# Nanobody variants against a Methanofollis PBS lyase

The target was a PBS lyase from Methanofollis, and the sequence used may represent one domain of the protein. Its site consisted mostly of helices, together with neighboring loops, and mixed nonpolar side chains with serines and charged residues.

Target sequence: MDESISSLIRALSDPDIEKRHAAEDAIVSMGEGAIMPLIEVLAGDGTESFRWYVARILARIGVTAIKPLIMTMVVNDDPVFRRYAAAALGSMGETAVEPLIAVFSSEDRELRGFAMLALCRIGKPAIESLKRLSACDDDVLKSCASLTLWKMGEEGIGGLVESIEQEETT

The binder was a nanobody (VHH) of 115 residues, whose starting version could not be placed on the target with confidence.

Starting sequence: QLQLVESGGGLVQAGGSMRLSCAASRNVKLNTIGWHRQAPGKQRELVAKILLEIPLYADSVKGRFTISRDNTKNTVYLQMNSLKVEDTAVYYCAAFVTSEYRSYWGQGTQVTVSS

Predicted starting complex, target first:
């Protein structure tokens, strides 16, 4: 981890709100160079509130964080990490919709579930794409899209994860 | 209409190597593209795919097969090493074109591994 990014990340916990905001702005201004260090924090031992804050910063960096977040979700199967990564992606809006739909082609059922969670959090911007996908000629993509649309009226990560697990039993 | 054309199949000895190619007929954004295979009497199964530049492999081929893509040629390759008789199958290129919400499949190429 770069020492300058390390000091900015430490400053995200400063008691002074002005110093925290300045560190956040500086991290966002670094852009692509900050992405992997922030993802390492997301996967680390930090408090729940701190890791949610870092997920928000990744979302604020925006489109350049999408592929790195998804790539890390593919190789890191820790559901706690995947939940924070999905929250970051879900806060990015329409730009994350197509990359998240591509994850439905994964053989990893749990990974598909976190993509559904992220799409549910994106909400309205994802609905048209999911409706079209639910009518496509691929059975797995149709099932994922239909389940995601069904769950979008019931907020909550827990319900989405349970629905993904139930896909096998129904 | 997208066409996927496979080439490179044929007969090979067990332990040998072979490289398959799949050329796409036009330049379209493909978030997923890869290879499936179907052995006689069996269901078609995934071999390898590229998902958002991430290569993914079936457990049965990990460490032996490598998928790669040349975006400048709209071509996906499957390098198959340490081939086994069990790898004998028709290999299909497949892609999902997100902008069309539609799957495309090639005609298939036969790979036969002799002992």
């Amino acid at each position: 981890m770069d020492e300058s990014i390390s000091s900015l990340i430490r400053a995200l916990s400063d008691p002074d709100i002005e110093k925290r905001h300045a560190a956040e702005d500086a991290i966002v201004s670094m852009g692509e160079g900050a992405i992997m260090p922030l993802i390492e924090v997301l996967a680390g031992d930090g408090t729940e509130s701190f890791r949610w804050y870092v997920a928000r910063i990744l979302a604020r960096i925006g489109v350049t964080a999408i592929k790195p977040l998804i790539m890390t979700m593919v190789v890191n199967d820790d559901p706690v990490f995947r939940r924070y990564a999905a929250a970051a992606l879900g806060s990015m809006g329409e730009t994350a919709v197509e990359p998240l739909i591509a994850v439905f082609s994964s053989e990893d059922r749990e990974l598909r579930g976190f993509a559904m969670l992220a799409l549910c959090r994106i909400g309205k911007p994802a609905i048209e794409s999911l409706k079209r996908l639910s009518a496509c000629d691929d059975d797995v993509l149709k099932s994922c899209a239909s389940l995601t649309l069904w769950k979008m009226g019931e907020e909550g990560i827990g319900g989405l994860v349970e629905s993904i697990e139930q896909e096998e039993t129904t | 209409q997208l066409q996927l054309v496979e080439s490179g199949g044929g007969l090979v000895q067990a332990g040998g190597s072979m490289r398959l190619s799949c050329a796409a007929s036009r330049n379209v954004k493909l978030n997923t593209i890869g290879w499936h295979r179907q052995a006689p009497g069996k269901q078609r199964e995934l071999v390898a795919k590229i998902l958002l530049e991430i290569p993914l492999y079936a457990d049965s081929v990990k460490g032996r097969f490598t998928i790669s893509r040349d975006n400048t040629k709209n071509t996906v390759y499957l390098q198959m090493n340490s081939l086994k008789v069990e790898d004998t199958a028709v290999y299909y290129c497949a892609a999902f074109v997100t902008s069309e919400y539609r799957s495309y499949w090639g005609q298939g190429t036969q790979v036969t591994v002799s002992s």

All structures and outcomes here were computed predictions, and none was measured in a laboratory. Residues are numbered sequentially along each chain, without an antibody numbering scheme. Each trial made one mutation in the parent sequence, meaning the best binder up to that point, and was compared with it.

## Trial 1: Y101->R

With Y101->R in CDR3, the variant underperformed the parent sequence in silico. The mutation exchanged an aromatic ring for a flexible, positively charged side chain. Neither version had a reliable pose, so contacts could not explain the difference, and the tyrosine stayed.

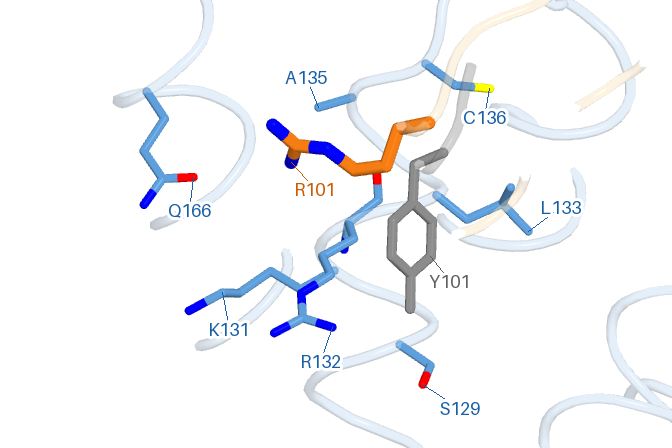
Binder mutation Y101->R, with the old side chain in gray, the new one in orange and target residues including S129, R132 and L133 in blue. Throughout, dashed lines are the polar contacts of just the one model drawn; the text counts only contacts that most of the models share.

## Trial 2: Y101->G

Y101->G, at the same CDR3 position, was inferior by the score and was dropped. Glycine removes the side chain altogether and gives the backbone more freedom. Either effect could have mattered, but the placement of both versions was too uncertain to tell.

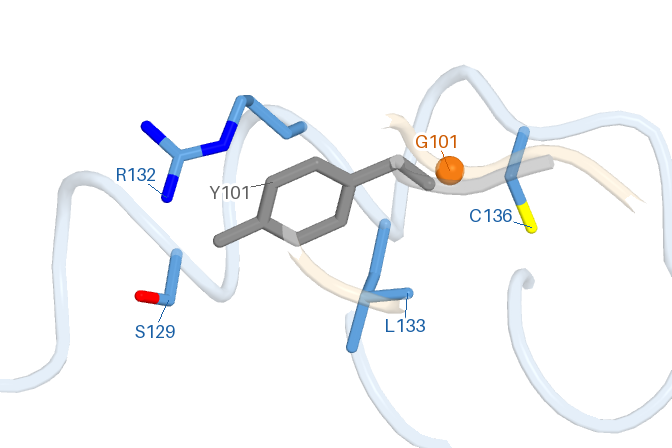
Binder mutation Y101->G beside target residues S129, R132, L133 and C136.

## Trial 3: I54->V

The CDR2 mutation I54->V outperformed the parent sequence in silico and was carried forward. The binder, previously without a dependable pose, now had one in which its V54 rested against M71 and V74 on a target helix.

Valine keeps the branched, nonpolar character of isoleucine with one carbon fewer, which suited these hydrophobic neighbors. The shorter side chain may have fitted more easily, although there were no trustworthy I54 contacts for comparison.

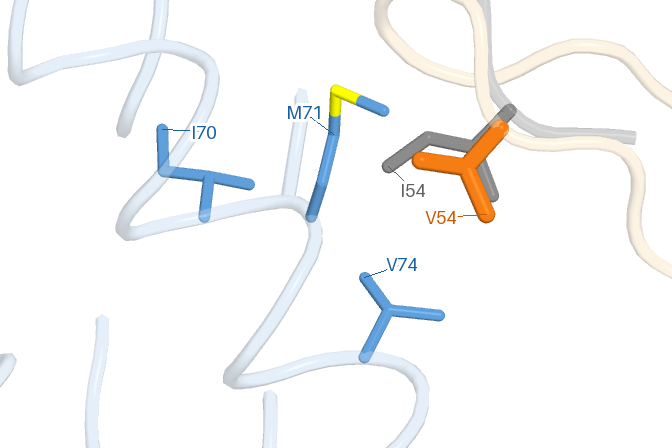
Binder mutation I54->V with target residues I70, M71 and V74.

## Trial 4: L51->R

L51->R in CDR2 proved far inferior by the score. In the parent sequence, L51 lay against target A102, V103, S105 and S106, whereas the arginine variant could not be positioned reliably. These small, uncharged target residues offered no countercharge, so a long, cationic side chain was probably hard to accommodate where leucine had nestled. Leucine was retained.

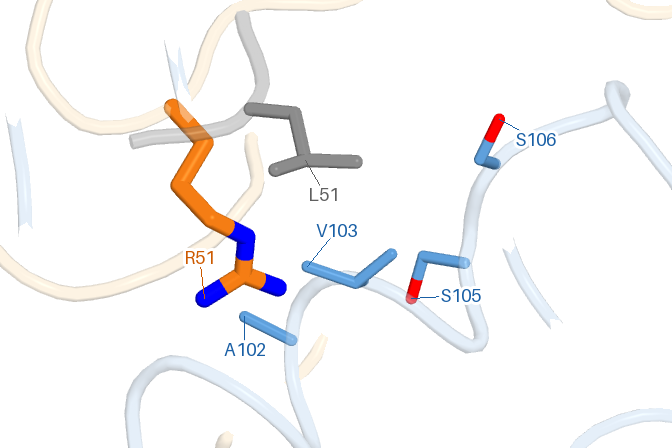
Binder mutation L51->R, laid onto the pose of the parent sequence, near target A102, V103, S105 and S106.

## Trial 5: Y101->D

The variant carrying Y101->D in CDR3 underperformed by a wide margin in silico and was set aside. Binder Y101 had formed a hydrogen bond with target S129 and packed against S129, R132 and L133 on that helix. With aspartate, the predicted pose became uncertain.

An acid might seem a natural partner for target R132, but aspartate has neither the reach nor the broad surface of tyrosine. The result suggested that those features mattered more here than an opposite charge.

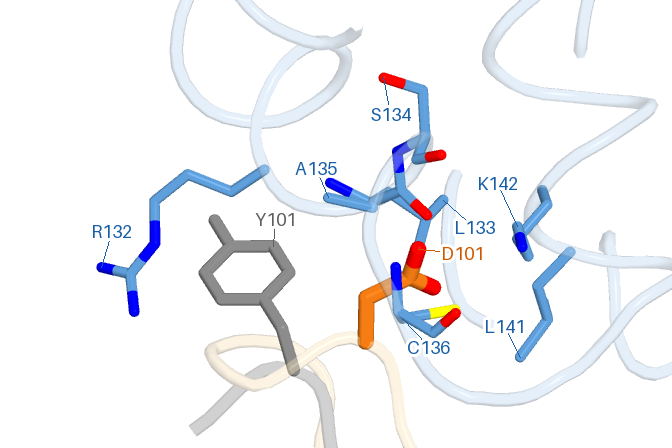
Binder mutation Y101->D, overlaid on the pose of the parent sequence, with target residues including R132, L133, C136 and L141.

## Trial 6: R102->K

R102->K in CDR3 came out about level with the parent sequence, which remained unchanged. Both arginine and lysine only grazed target D137, and elsewhere binder N31 lost its contact with target A102. Keeping the positive charge at such a peripheral position plausibly left little to gain or lose.

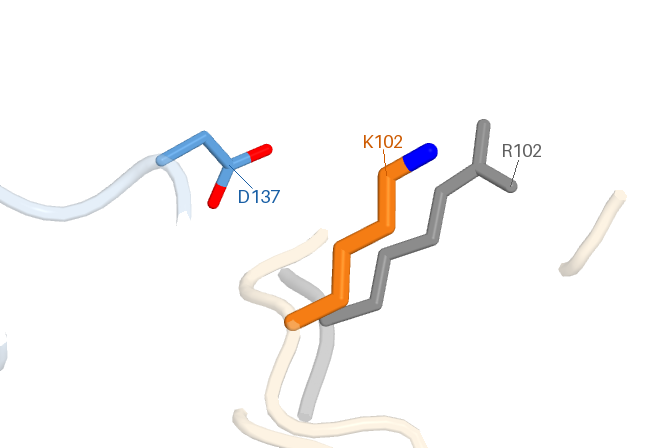
Binder mutation R102->K next to target D137.

## Trial 7: F96->E

By the score, F96->E in CDR3 was far inferior to the parent sequence. The binder's phenylalanine had leaned on target L133 and L141, and no reliable pose remained after its replacement. Glutamate is costly to remove from water, and leucine side chains cannot repay that cost with hydrogen bonds or charge. This mismatch was a likely cause, and the mutation was discarded.

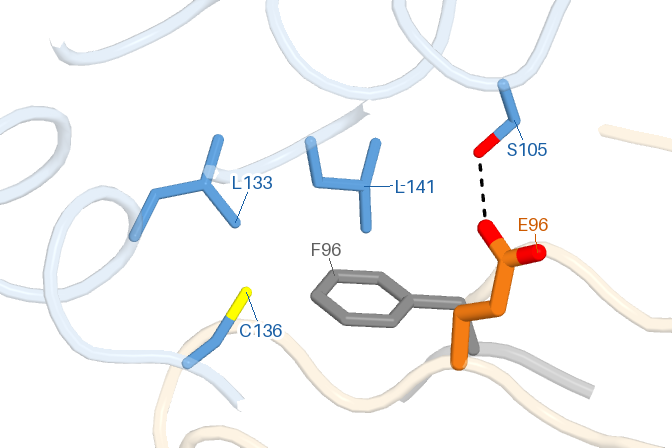
Binder mutation F96->E among target residues S105, L133, C136 and L141.

## Trial 8: Y101->R

Y101->R, now made in the parent sequence containing V54, underperformed heavily in silico. Tyrosine's hydrogen bond to target S129 and its packing along target S129, R132 and L133 gave way to an uncertain placement.

Repulsion from target R132 may have contributed. However, aspartate and glycine had also fared poorly here, making loss of the tyrosine ring and its hydroxyl the simpler inference. The binder kept Y101.

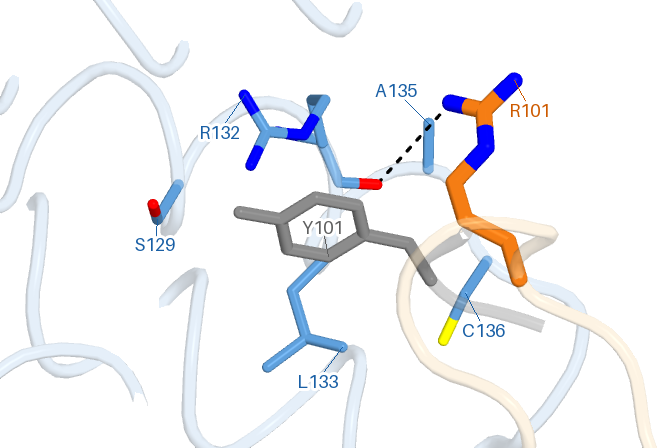
Binder mutation Y101->R with target S129, R132, L133, A135 and C136.

## Trial 9: T32->D

In CDR1, T32->D performed about the same as the parent sequence in silico and was not adopted. Threonine had packed against target S105, and aspartate kept that contact while adding a hydrogen bond to it. Meanwhile, binder N31 lost its packing with target A102, and a backbone hydrogen bond between binder S103 and target D137 disappeared. The local gain and the other losses may have cancelled out.

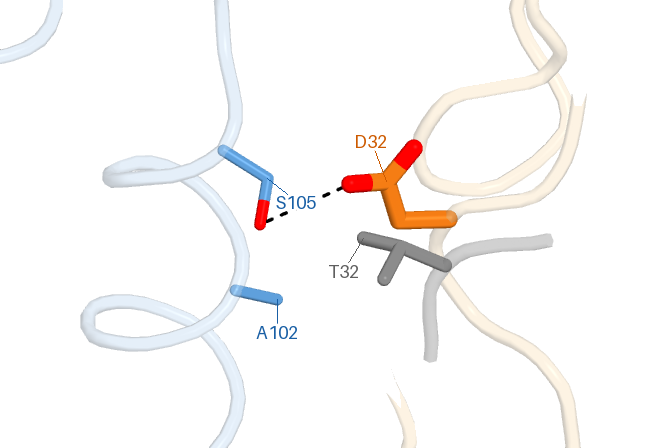
Binder mutation T32->D beside target A102 and S105.

## Trial 10: F96->P

F96->P in CDR3 gave a greatly inferior variant by the score, so phenylalanine stayed. Where the aromatic ring had reached target L133 and L141, proline left the binder without a well-defined pose. Although nonpolar, proline is short, restricts the backbone and lacks an amide hydrogen. It may therefore have both removed packing and distorted the base of the loop.

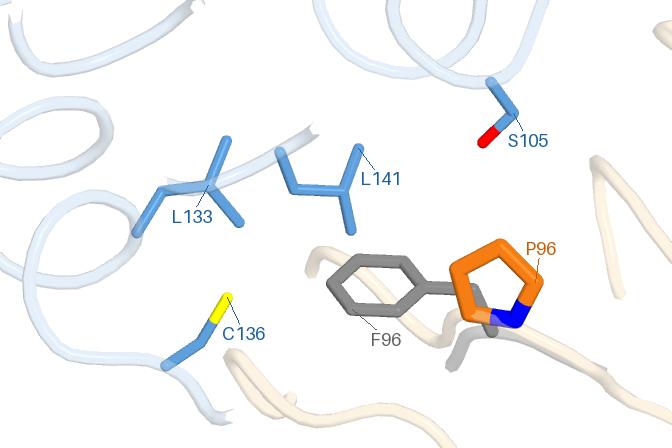
Binder mutation F96->P near target S105, L133, C136 and L141.

## Trial 11: T98->V

The CDR3 mutation T98->V outperformed the parent sequence by a large margin in silico and was kept alongside V54. Threonine had packed only against target E98, while valine also reached target I101 and A102. The two side chains are similar in shape, but valine has a methyl group in place of the hydroxyl, which probably suited this nonpolar stretch of helix better.

Other contacts shifted too. Binder N31 gained a hydrogen bond to target E98, binder T32 gained one to target S105, and binder F96 met target I101. Binder S103 lost its hydrogen bonding to target D137. The benefit may thus have reflected a broader settling of CDR1 and CDR3 against the helix.

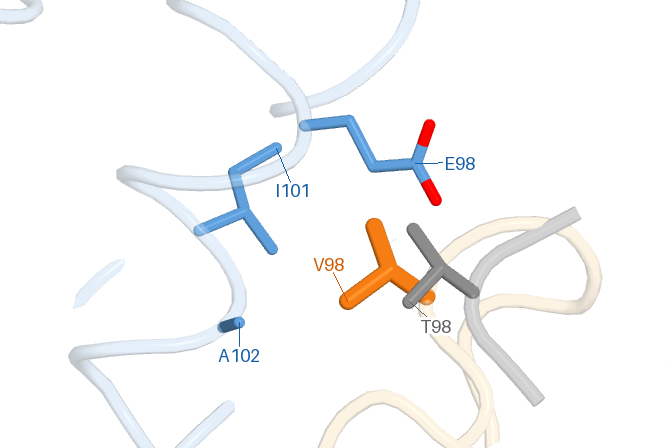
Binder mutation T98->V with target residues E98, I101 and A102.

## Trial 12: T32->S

T32->S in CDR1 was superior by the score and joined V54 and V98 in the parent sequence. Serine preserved the hydrogen bond to target S105 but gave up threonine's packing against that residue. In the binder's framework, H36 gained a hydrogen bond to target E107. Removing the methyl group while keeping the hydroxyl may have let the neighboring surfaces fit together more closely.

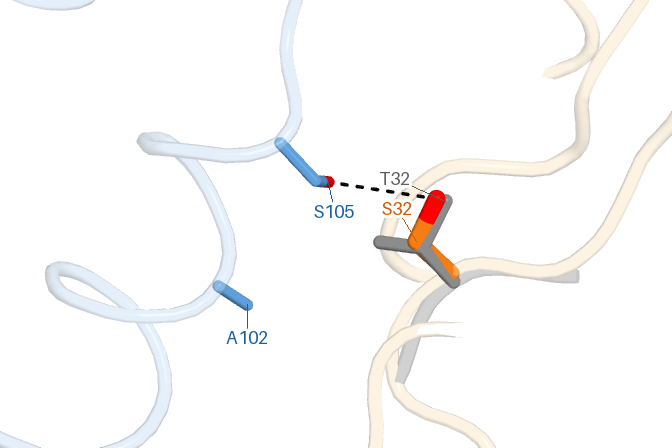
Binder mutation T32->S next to target A102 and S105.

## Trial 13: F96->A

With F96->A in CDR3, the binder severely underperformed the parent sequence in silico. Phenylalanine by now contacted target I101, A102, S105, L133 and L141, whereas alanine merely brushed S105. A lone methyl group apparently could not span this largely hydrophobic patch. Because alanine brings neither a charge nor proline's backbone restriction, the result pointed to a need for nonpolar bulk. The mutation was rejected.

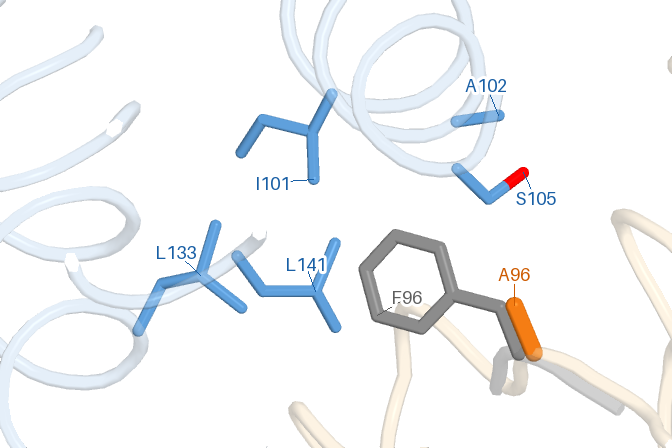
Binder mutation F96->A among target I101, A102, S105, L133 and L141.

## Trial 14: L51->V

The score placed L51->V in CDR2 as far inferior, and the parent sequence stood. Leucine had been in contact with target A102, V103 and S106, but the valine variant had no convincing placement. Valine is also hydrophobic, yet it is shorter and branches closer to the backbone. Together with the arginine result, this suggested that the position depended on leucine's length and shape as well as its nonpolar character.

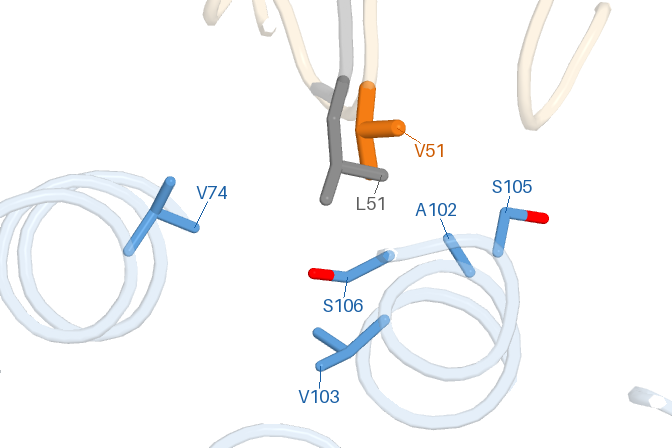
Binder mutation L51->V near target V74, A102, V103, S105 and S106.

## Trial 15: F96->M

F96->M in CDR3 roughly matched the parent sequence in silico and was not carried forward. Methionine retained phenylalanine's contacts with target I101, A102, S105 and L141, losing the one with L133. Its long, flexible, nonpolar side chain seemingly filled enough of the same space. Set against glutamate, proline and alanine, it implied that hydrophobic size mattered more than aromaticity.

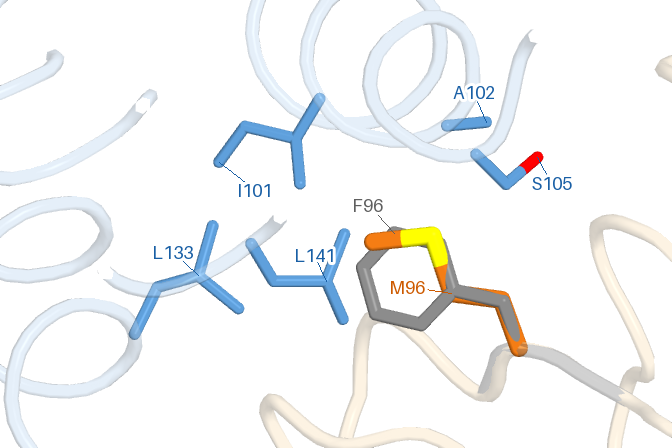
Binder mutation F96->M with target I101, A102, S105, L133 and L141.

## The best design

The best design carried I54->V + T98->V + T32->S. It was far superior to the starting sequence by the score, and its interface was predicted with confidence.

Final sequence: QLQLVESGGGLVQAGGSMRLSCAASRNVKLNSIGWHRQAPGKQRELVAKILLEVPLYADSVKGRFTISRDNTKNTVYLQMNSLKVEDTAVYYCAAFVVSEYRSYWGQGTQVTVSS

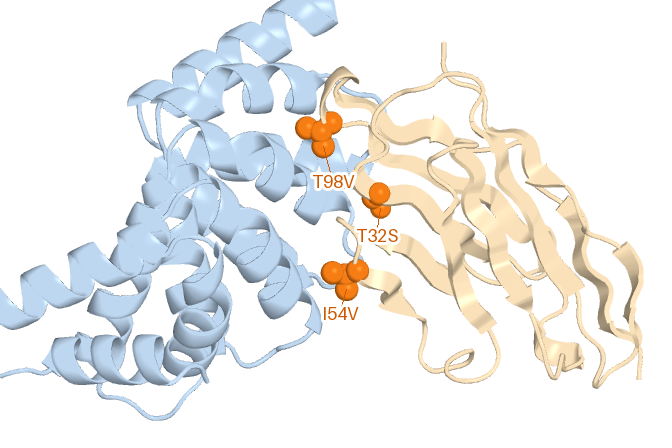
The whole final complex, with the target in pale blue, the binder in pale orange and the side chains that differ from the start as orange spheres.

## What this target wants from a binder

The predictions favored a hydrophobic center over the target helix bearing I101 and A102. Binder position 96 called for a large nonpolar side chain, phenylalanine or methionine, reaching from there to target L141. Valine was preferred to threonine at binder position 98, and leucine to valine or arginine at 51. On either side, the predictions favored binder V54 against target M71 and V74, and binder Y101 along target S129, R132 and L133.

Polar contacts surrounded this center. At binder position 32, the preference was for a small serine hydrogen bonding to target S105, while binder position 102 accepted arginine or lysine. The final model also showed salt bridges from binder K29, K49 and E53 to target E98, E107 and K67, respectively, although no trial tested their importance.

The predictions argued against charge at binder positions 51, 96 and 101, shortening the side chains there, and proline at 96. They favored a close match of size and polarity at each position: losing a single carbon helped at binder positions 54 and 32, but was very costly at 51.